Side-chain swaps in a nanobody against a DNA repair methyltransferase

The target is methylated-DNA--[protein]-cysteine S-methyltransferase from the Terrabacteria group.

Target sequence: MPPTDERIRYATTRTTLGQLLVACSDAGICAVSLGNNDAELLAGLKSRFPRAQIEPANSAMEFPVEAIATIVEEPASARPDTLSLDMRGTPFQLSVWSALTEIEPGTTITYGELARRVGRPTAVRAVARACGANPVGVLVPCHRVIGADGSLTGYASGVERKAALLEREGVR

Starting nanobody, numbered sequentially along the chain: QVQLVESGGGLVQPRGSLRLSCAASGFTYPPPGMSWYRQAPGKEREMVSTILYDPDSINYSDSVKGRFTISRDNAKNTVYLHMNSLKPEDTAVYYCNALVFFKKPWGQGTQVTVSS

Modelled complex:
């Protein structure tokens, strides 16, 4: 039986932290990434969904790309809770990502604290790997998790972007 | 409007068993799964177990692994937590919730008390 090909649509926009790509399946937002240019971001999207039919969105005004850009530019104005997500992962990954969305802007927690919240207090490295595997960066706020010593290591879009996001939220 | 109704709690002896139920309704899109949480007095709410749908896959917290089983009945839109070998440290209010992001529609919960 041939696999069912799914359609994933995307849009990009410029932000002050780089190009932003937002991708949606029929069920909701399935990828968000920041990076240097559209070609790099699209290649990453294709790598994440190698069997999907990936195409640009017909209208950026009807696509949530500007809502996500607001989280980057003006986090106090953002309404991330109004967006539907299509997060795909193991039960452990999904529990970590769900817990991330409970971290308020302007606050941080450690990887150890996150491990306790998901019922795996000794699995700090596994929790950190789940944070790094987050396909919906910015919106699912893995940038709000830091090392016990305050270090910002482990952000897929780079430590400088993580620091900038935290600073705009009033943390740094 | 999303509603989550937990039931099945009660007072039980150590090593006893209970089955909790979670009836869910009102979702615009089906959630990818459901989780059970618990909150003991003076402690933070913690995850107990998660079930993903289609295909079913399951995770348990370390504290309950081997003793608790999560399951679902799609025909009744209900998720269960089968709790065996209960200990006093399992005493808590138990909540279910969808694997949703941001707005978690917490219900009233159901009290489980394991006598010491």
């Amino acid at each position: 039986m041939p696999p069912t090909d799914e359609r994933i649509r995307y849009a990009t926009t410029r932000t002050t932290l780089g190009q932003l790509l937002v991708a949606c399946s029929d069920a909701g937002i399935c990828a968000v990434s920041l990076g240097n240019n559209d070609a790099e971001l699209l290649a990453g999207l294709k790598s994440r969904f190698p069997r999907a039919q990936i195409e640009p969105a017909n209208s950026a005004m009807e696509f949530p790309v500007e809502a996500i850009a607001t989280i980057v530019e003006e986090p106090a104005s953002a309404r991330p809770d109004t967006l539907s997500l299509d997060m795909r992962g193991t039960p452990f990954q999904l529990s970590v990502w769900s817990a991330l969305t409970e971290i308020e802007p302007g606050t941080t927690i450690t990887y150890g604290e996150l491990a306790r919240r998901v019922g795996r207090p000794t699995a700090v490295r596994a929790v950190a790997r789940a944070c790094g595997a987050n396909p919906v960066g910015v919106l699912v706020p893995c940038h709000r998790v830091i090392g016990a010593d305050g270090s910002l290591t482990g952000y897929a879009s780079g430590v400088e972007r993580k620091a900038a996001l935290l600073e705009r939220e009033g943390v740094r | 409007q999303v509603q989550l109704v937990e039931s099945g709690g009660g007072l039980v002896q150590p090593r006893g068993s209970l089955r909790l139920s979670c009836a869910a309704s009102g979702f615009t899109y089906p959630p990818p799964g459901m989780s059970w949480y618990r909150q003991a007095p003076g402690k933070e709410r913690e995850m107990v177990s998660t079930i993903l749908y289609d295909p079913d896959s399951i995770n348990y917290s370390d504290s309950v692994k081997g003793r608790f089983t999560i399951s679902r009945d799609n025909a009744k839109n209900t998720v269960y937590l089968h709790m065996n070998s209960l200990k006093p440290e399992d005493t808590a209010v138990y909540y279910c919730n969808a694997l949703v992001f941001f707005k978690k529609p917490w219900g009233q919960g159901t009290q489980v008390t394991v006598s010491s």

All structures and binding effects described here are computed predictions, not measurements.

The first variant makes the swap Gly33→Ala in the binder's CDR1, where the glycine has no steady contact with the target. When it is introduced, predicted binding is greatly weakened. The alanine finds no partner either, although binder Leu99 now touches target Ser98. The contacts don't explain the loss; perhaps the loop needs glycine's small size or backbone freedom. The starting design remains the parent sequence.

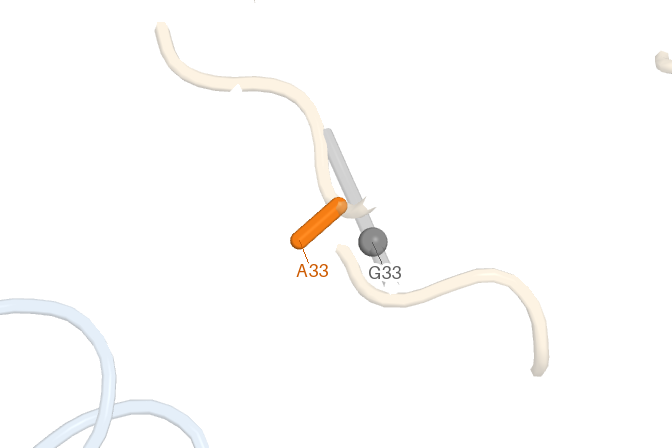
Gly33→Ala, with the old side chain gray and the new one orange; target residues, blue in other close-ups, are too distant to draw. Throughout, dashed lines are the polar contacts of just the one model drawn; the text goes by what most predictions agree on, which may be fewer bonds.

Next come Val100→Ala and Phe102→Val in CDR3. The Val100 backbone hydrogen-bonds to target Ser98, while Phe102 lies against target Pro80, Asp81, Leu85, Thr101 and Leu139, its backbone bonding to Thr101. The predicted effect on binding is neutral. Ala100 keeps the backbone bond, but Val102 only grazes target Thr101 and Glu102. A new salt bridge from binder Lys103 to target Glu104 may offset the lost packing. Neither swap is kept.

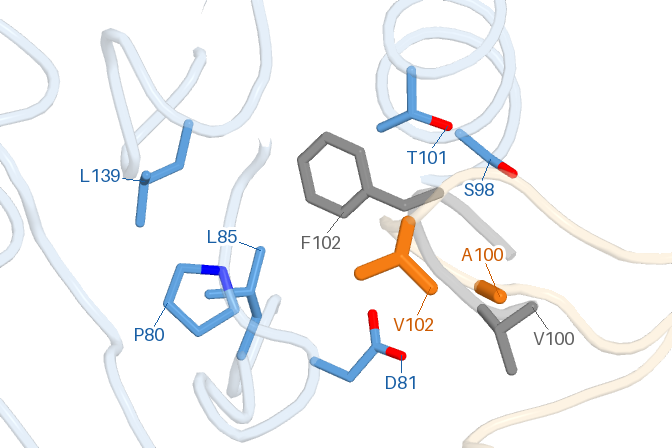
Val100→Ala and Phe102→Val, with target Pro80, Asp81, Leu85, Ser98, Thr101 and Leu139.

In CDR2, Ser57→Glu and Asn59→Met replace residues that both touch target Pro91, with Asn59 also meeting target Phe92. Modelled binding after these swaps improves. Glu57 stays on Pro91, and Met59 keeps the asparagine's partners while extending to target Arg120. A flexible, nonpolar methionine plausibly suits the proline and phenyl rings better than an amide does, but the credit cannot be divided between the swaps. Both enter the parent sequence.

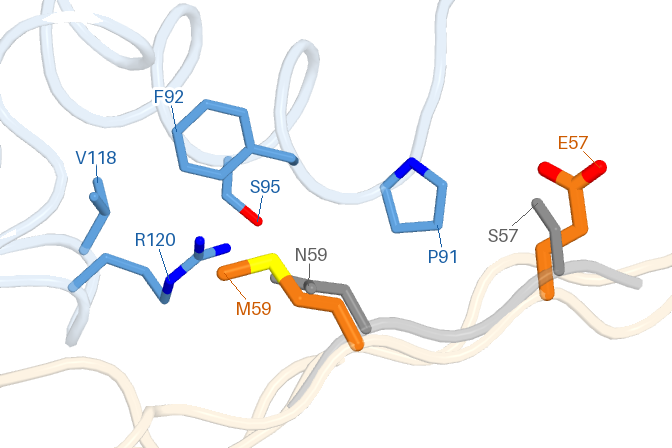
Ser57→Glu and Asn59→Met, with target Pro91, Phe92, Ser95, Val118 and Arg120.

Met59→Phe then replaces the methionine spanning target Pro91, Phe92 and Arg120. When it is introduced into the parent sequence, binding is predicted to weaken. The ring sits against target Gly119 and Arg120, leaving Pro91 and Phe92, and binder Thr50 loses its hydrogen bond to target Ser95. A rigid ring probably cannot follow this surface as methionine does, and Met59 stays.

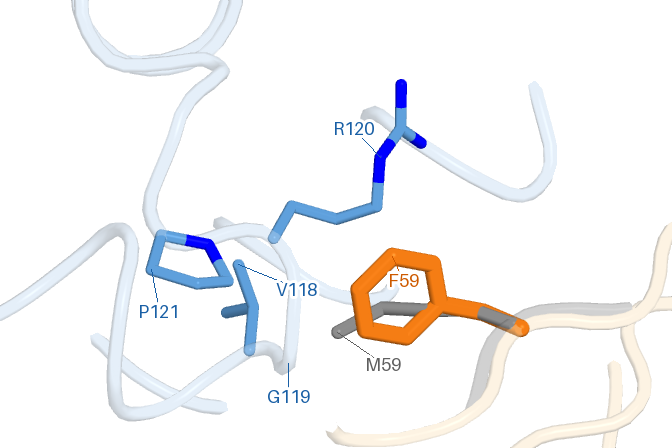
Met59→Phe, with the old binder laid onto the new pose beside target Val118, Gly119, Arg120 and Pro121.

The next variant combines Leu52→Phe and Phe101→Leu. Binder Leu52 rests on target Pro91 and Leu94, and binder Phe101 covers target Leu85, Met87, Trp97, Ser98 and Thr101. The computed binding outlook is strongly negative. Phe52 retains the leucine's partners, but Leu101 only brushes target Leu83, Ser84, Leu85 and Thr101. Binder Thr50 and Met59 also let go of target Ser95 and Arg120, respectively. Lost aromatic packing and a disturbed CDR2 could both contribute, and the pair is dropped.

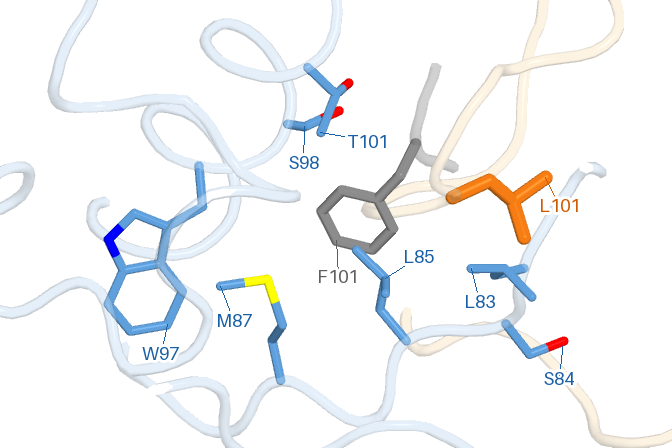
Phe101→Leu, with target Leu83, Ser84, Leu85, Met87, Trp97, Ser98 and Thr101.

Leu52→Phe is now made alone, again replacing the leucine on target Pro91 and Leu94. Predicted binding deteriorates, though less than with the pair. Phe52 touches only Pro91, and the same Thr50 and Met59 contacts disappear. The ring seems too bulky to let its neighbours settle, and the comparison suggests that Phe101→Leu adds a cost of its own. Leu52 stays.

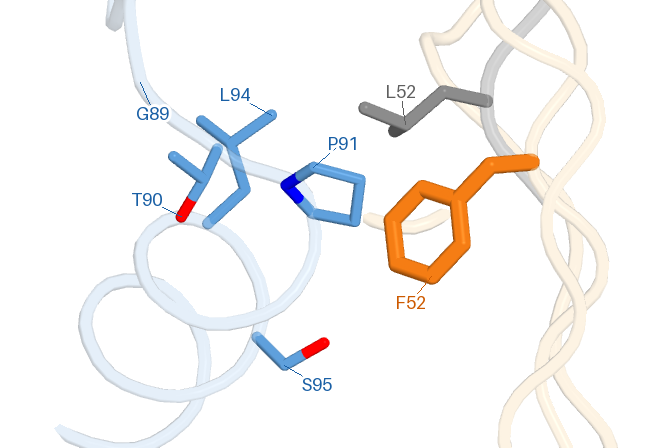
Leu52→Phe, with target Gly89, Thr90, Pro91, Leu94 and Ser95.

Val100→Gln changes the CDR3 residue whose backbone bonds to target Ser98. With this swap in the parent sequence, binding is predicted to improve. Gln100 makes a main-chain to main-chain hydrogen bond with target Leu85, and binder Lys104 gains a bond to target Thr101, while binder Phe101 leaves target Leu85 and Met87. Because the glutamine bonds through its backbone, the gain probably reflects a repositioned loop. The swap is carried forward.

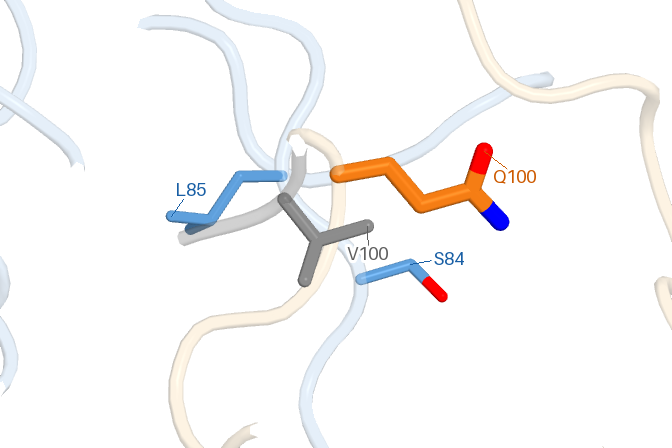
Val100→Gln, with the old binder laid onto the new pose beside target Ser84 and Leu85.

Leu99→Asn puts an amide in place of the leucine that leans on target Leu94. The predicted effect on binding is negative. Asn99 holds no lasting contact, and binder Thr50 and Lys104 lose hydrogen bonds, even though binder Phe101 regains some packing. A polar side chain is presumably a poor partner for the target's leucine, and Leu99 is retained.

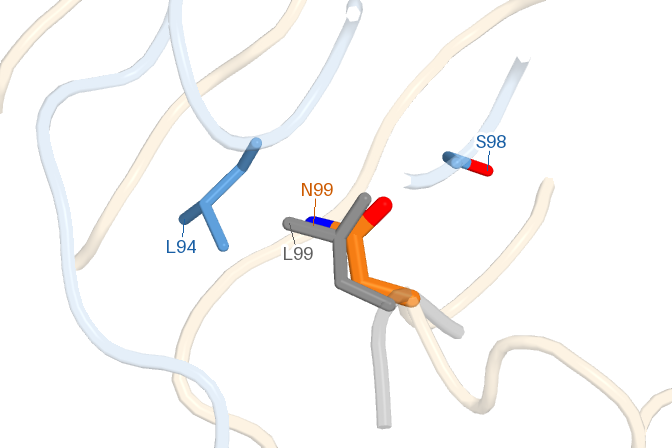
Leu99→Asn, with target Leu94 and Ser98.

Gln100→Ala trims the residue whose backbone pairs with target Leu85. Computed binding after this swap deteriorates. The Ala100 backbone bonds to target Ser98, as valine's did, and binder Phe101 returns to target Leu85, Met87 and Trp97. In this parent sequence, glutamine appears to tip the loop toward the Leu85 pairing, and it stays.

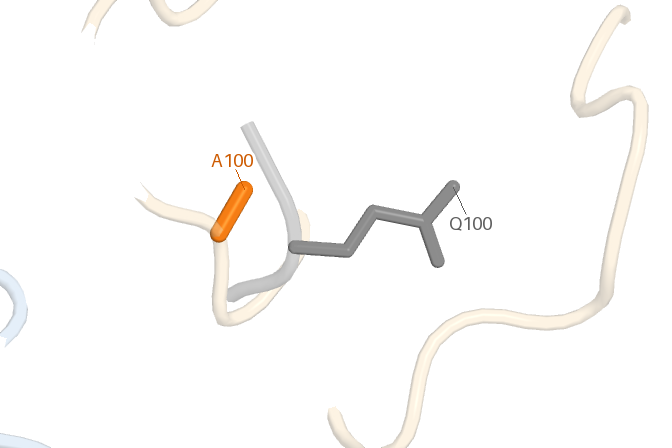
Gln100→Ala, with the old binder laid onto the new pose and no target residue near enough to draw.

Phe102→Val is next made on its own. The phenylalanine now contacts target Pro80, Leu85, Thr101 and Leu139, and pairs backbones with target Leu83. When valine is introduced, predicted binding improves. Val102 nestles among target Pro80, Leu83, Leu85 and Leu139, and binder Trp106 gains a hydrogen bond to target Glu102. With the loop placed as it now is, a compact branched side chain seems to fit the hydrophobic patch that valine missed earlier. Val102 joins the parent sequence.

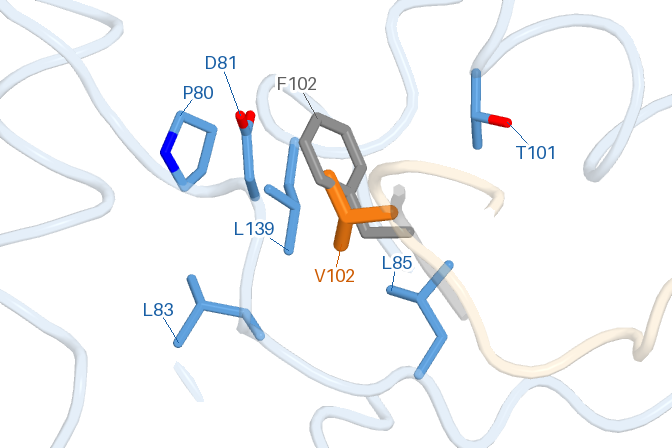
Phe102→Val, with target Pro80, Asp81, Leu83, Leu85, Thr101 and Leu139.

Leu99→Val shortens the side chain that meets target Leu94. The modelled binding outlook is negative. Val99 merely skims target Ser98, while binder Leu52 and Lys103 part from target Thr90 and Asp81, respectively. Being nonpolar is apparently not enough without the length to reach Leu94, and the swap is dropped.

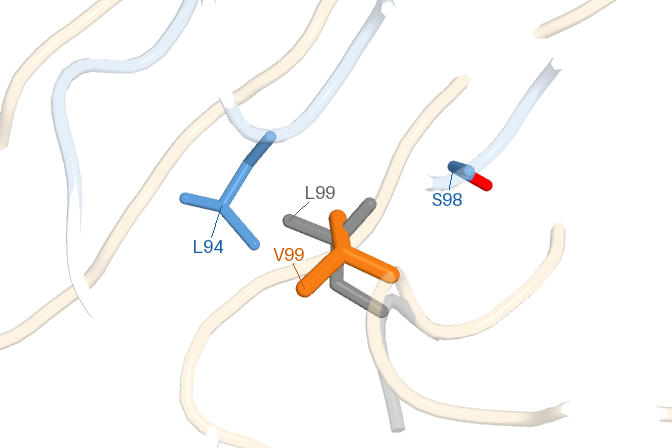
Leu99→Val, with target Leu94 and Ser98.

Glu57→Arg and Lys104→Pro come together. Binder Glu57 touches target Pro91, while Lys104 hydrogen-bonds to target Ser98 and Thr101 and forms a salt bridge with target Glu102. Binding after these swaps is expected to deteriorate. Arg57 keeps Pro91 and adds a bond to the backbone of target Gly89, but Pro104 makes no steady contact, and binder Leu99 leaves target Leu94. Losing the lysine's polar network is the likelier cause, although neither swap is tested alone. Both are discarded.

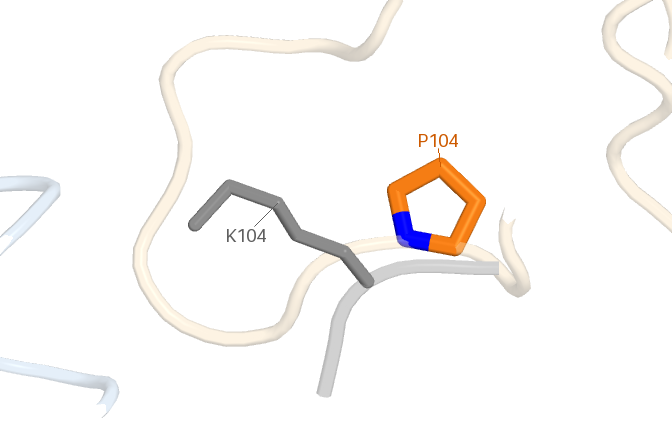
Lys104→Pro, with the old binder laid onto the new pose and no target residue near enough to draw.

In CDR1, Tyr29→Asn replaces a ring lying against target Asp26 and Ala27. When it is introduced, predicted binding is essentially unchanged. Asn29 has only a glancing contact with those residues, which suggests that the tyrosine's packing contributes little. The parent sequence keeps Tyr29.

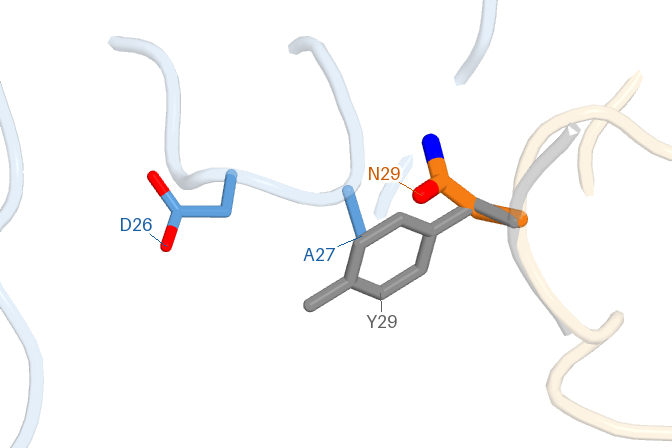
Tyr29→Asn, with target Asp26 and Ala27.

Gln100→Ala returns, now alongside binder Val102, with the glutamine backbone still bonded to target Leu85. The predicted effect on binding is neutral. This time alanine preserves the Leu85 bond. The backbone pairing thus seems to be what matters, and with valine at binder position 102 the loop may no longer need glutamine to hold it. Gln100 nevertheless stays.

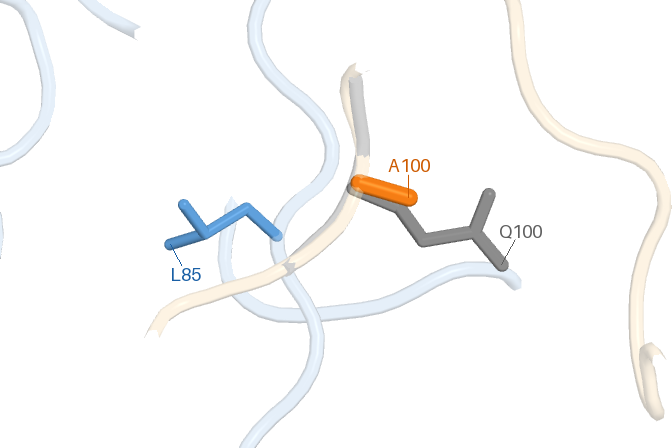
Gln100→Ala, with target Leu85.

The next variant pairs Tyr29→Thr with Thr50→Tyr. Binder Tyr29 touches target Asp26 and Ala27, while Thr50 sits on target Pro91 and hydrogen-bonds to target Ser95. Modelled binding deteriorates sharply. Thr29 falls out of contact, and Tyr50 bonds to the Pro91 backbone and presses on Pro91 and Ser95, without the Ser95 hydrogen bond. Binder Glu44 loses its salt bridge to target Arg117, though binder Lys103 gains one to target Glu104. Since position 29 tolerated asparagine, bulk at 50 is the main suspect, but it is not isolated. Neither swap is kept.

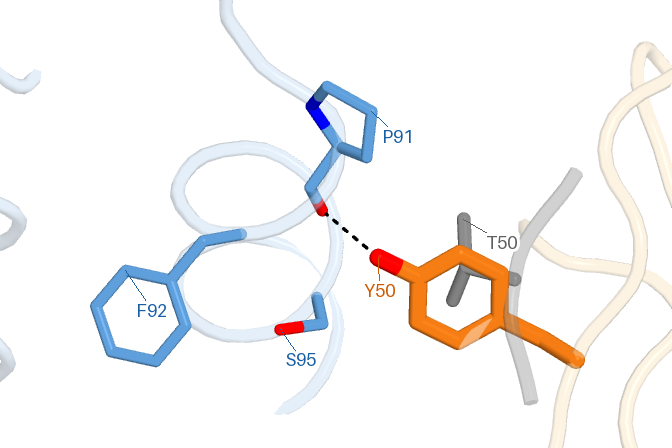
Thr50→Tyr, with target Pro91, Phe92 and Ser95.

Tyr29→Arg and Leu52→Val replace the tyrosine on target Asp26 and Ala27 and the leucine on target Thr90, Pro91 and Leu94. With both introduced, computed binding is left about the same. Arg29 keeps the tyrosine's partners, and Val52 gives up only Thr90. A smaller aliphatic residue apparently suffices at 52 if it covers Pro91 and Leu94. The parent sequence is unchanged.

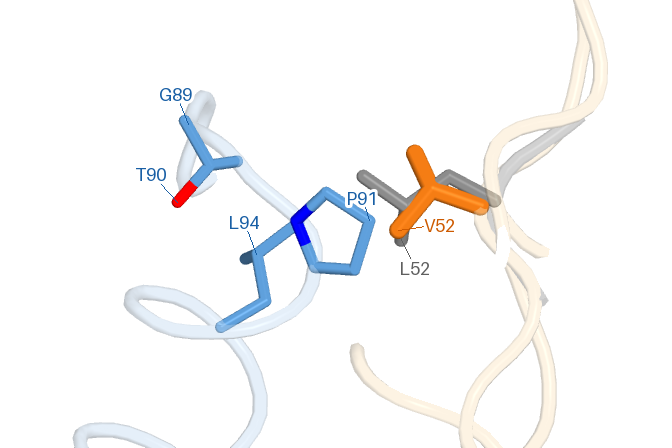
Leu52→Val, with target Gly89, Thr90, Pro91 and Leu94.

Leu99→Trp enlarges the side chain facing target Leu94. The predicted binding outlook is neutral. Trp99 holds Leu94 and also reaches target Ser98. Set beside asparagine and valine, this suggests that touching Leu94 is the requirement and that extra surface adds little. Leu99 remains.

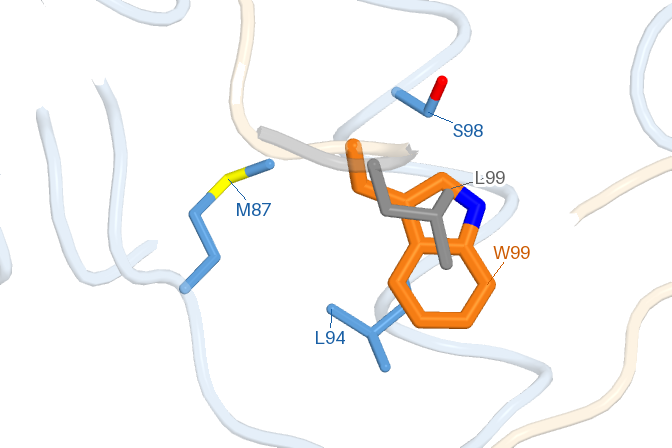
Leu99→Trp, with target Met87, Leu94 and Ser98.

Tyr29→Phe removes the hydroxyl from the ring beside target Asp26 and Ala27. Predicted binding remains comparable. Phe29 has no persistent contact, again implying that this edge of the interface matters little. The swap is not kept.

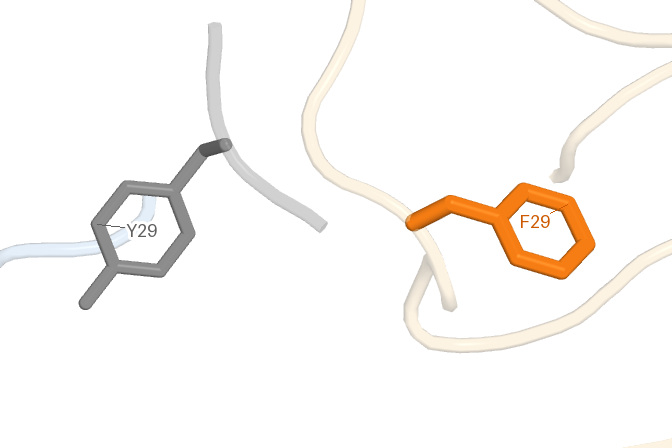
Tyr29→Phe, with the old binder laid onto the new pose and no target residue near enough to draw.

The best design carries Ser57→Glu, Asn59→Met, Val100→Gln and Phe102→Val. Its predicted binding is far better than that of the starting nanobody, and its interface is modelled with confidence.

Final sequence: QVQLVESGGGLVQPRGSLRLSCAASGFTYPPPGMSWYRQAPGKEREMVSTILYDPDEIMYSDSVKGRFTISRDNAKNTVYLHMNSLKPEDTAVYYCNALQFVKKPWGQGTQVTVSS

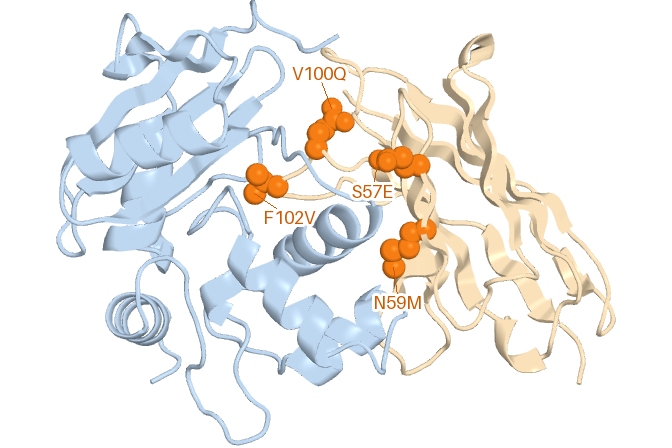
The final complex, with the target pale blue, the binder pale orange and side chains that differ from the start as orange spheres.

Against this target, the predictions favor a CDR3 whose backbone at position 100 pairs with target Leu85, followed by a compact valine at 102 among target Pro80, Leu83, Leu85 and Leu139. These positions are coupled: alanine matches glutamine at 100 only with that valine present. Binder position 99 does best with a hydrophobic side chain long enough to reach target Leu94, and Lys104 appears worth keeping for its bonds to target Ser98, Thr101 and Glu102.

Around target Pro91, the predictions favor small or flexible binder side chains: threonine at 50, leucine or valine at 52, and methionine at 59, accompanied here by glutamate at 57. The binder's framework residues Glu44 and Asp62 add salt bridges to target Arg117 and Arg120, respectively, although no variant changes them, while binder position 29 is permissive. The swaps to avoid are aromatic rings at 52, 59 and probably 50, short or polar residues at 99, alanine for Gly33 and, less certainly, leucine at 101 and proline at 104.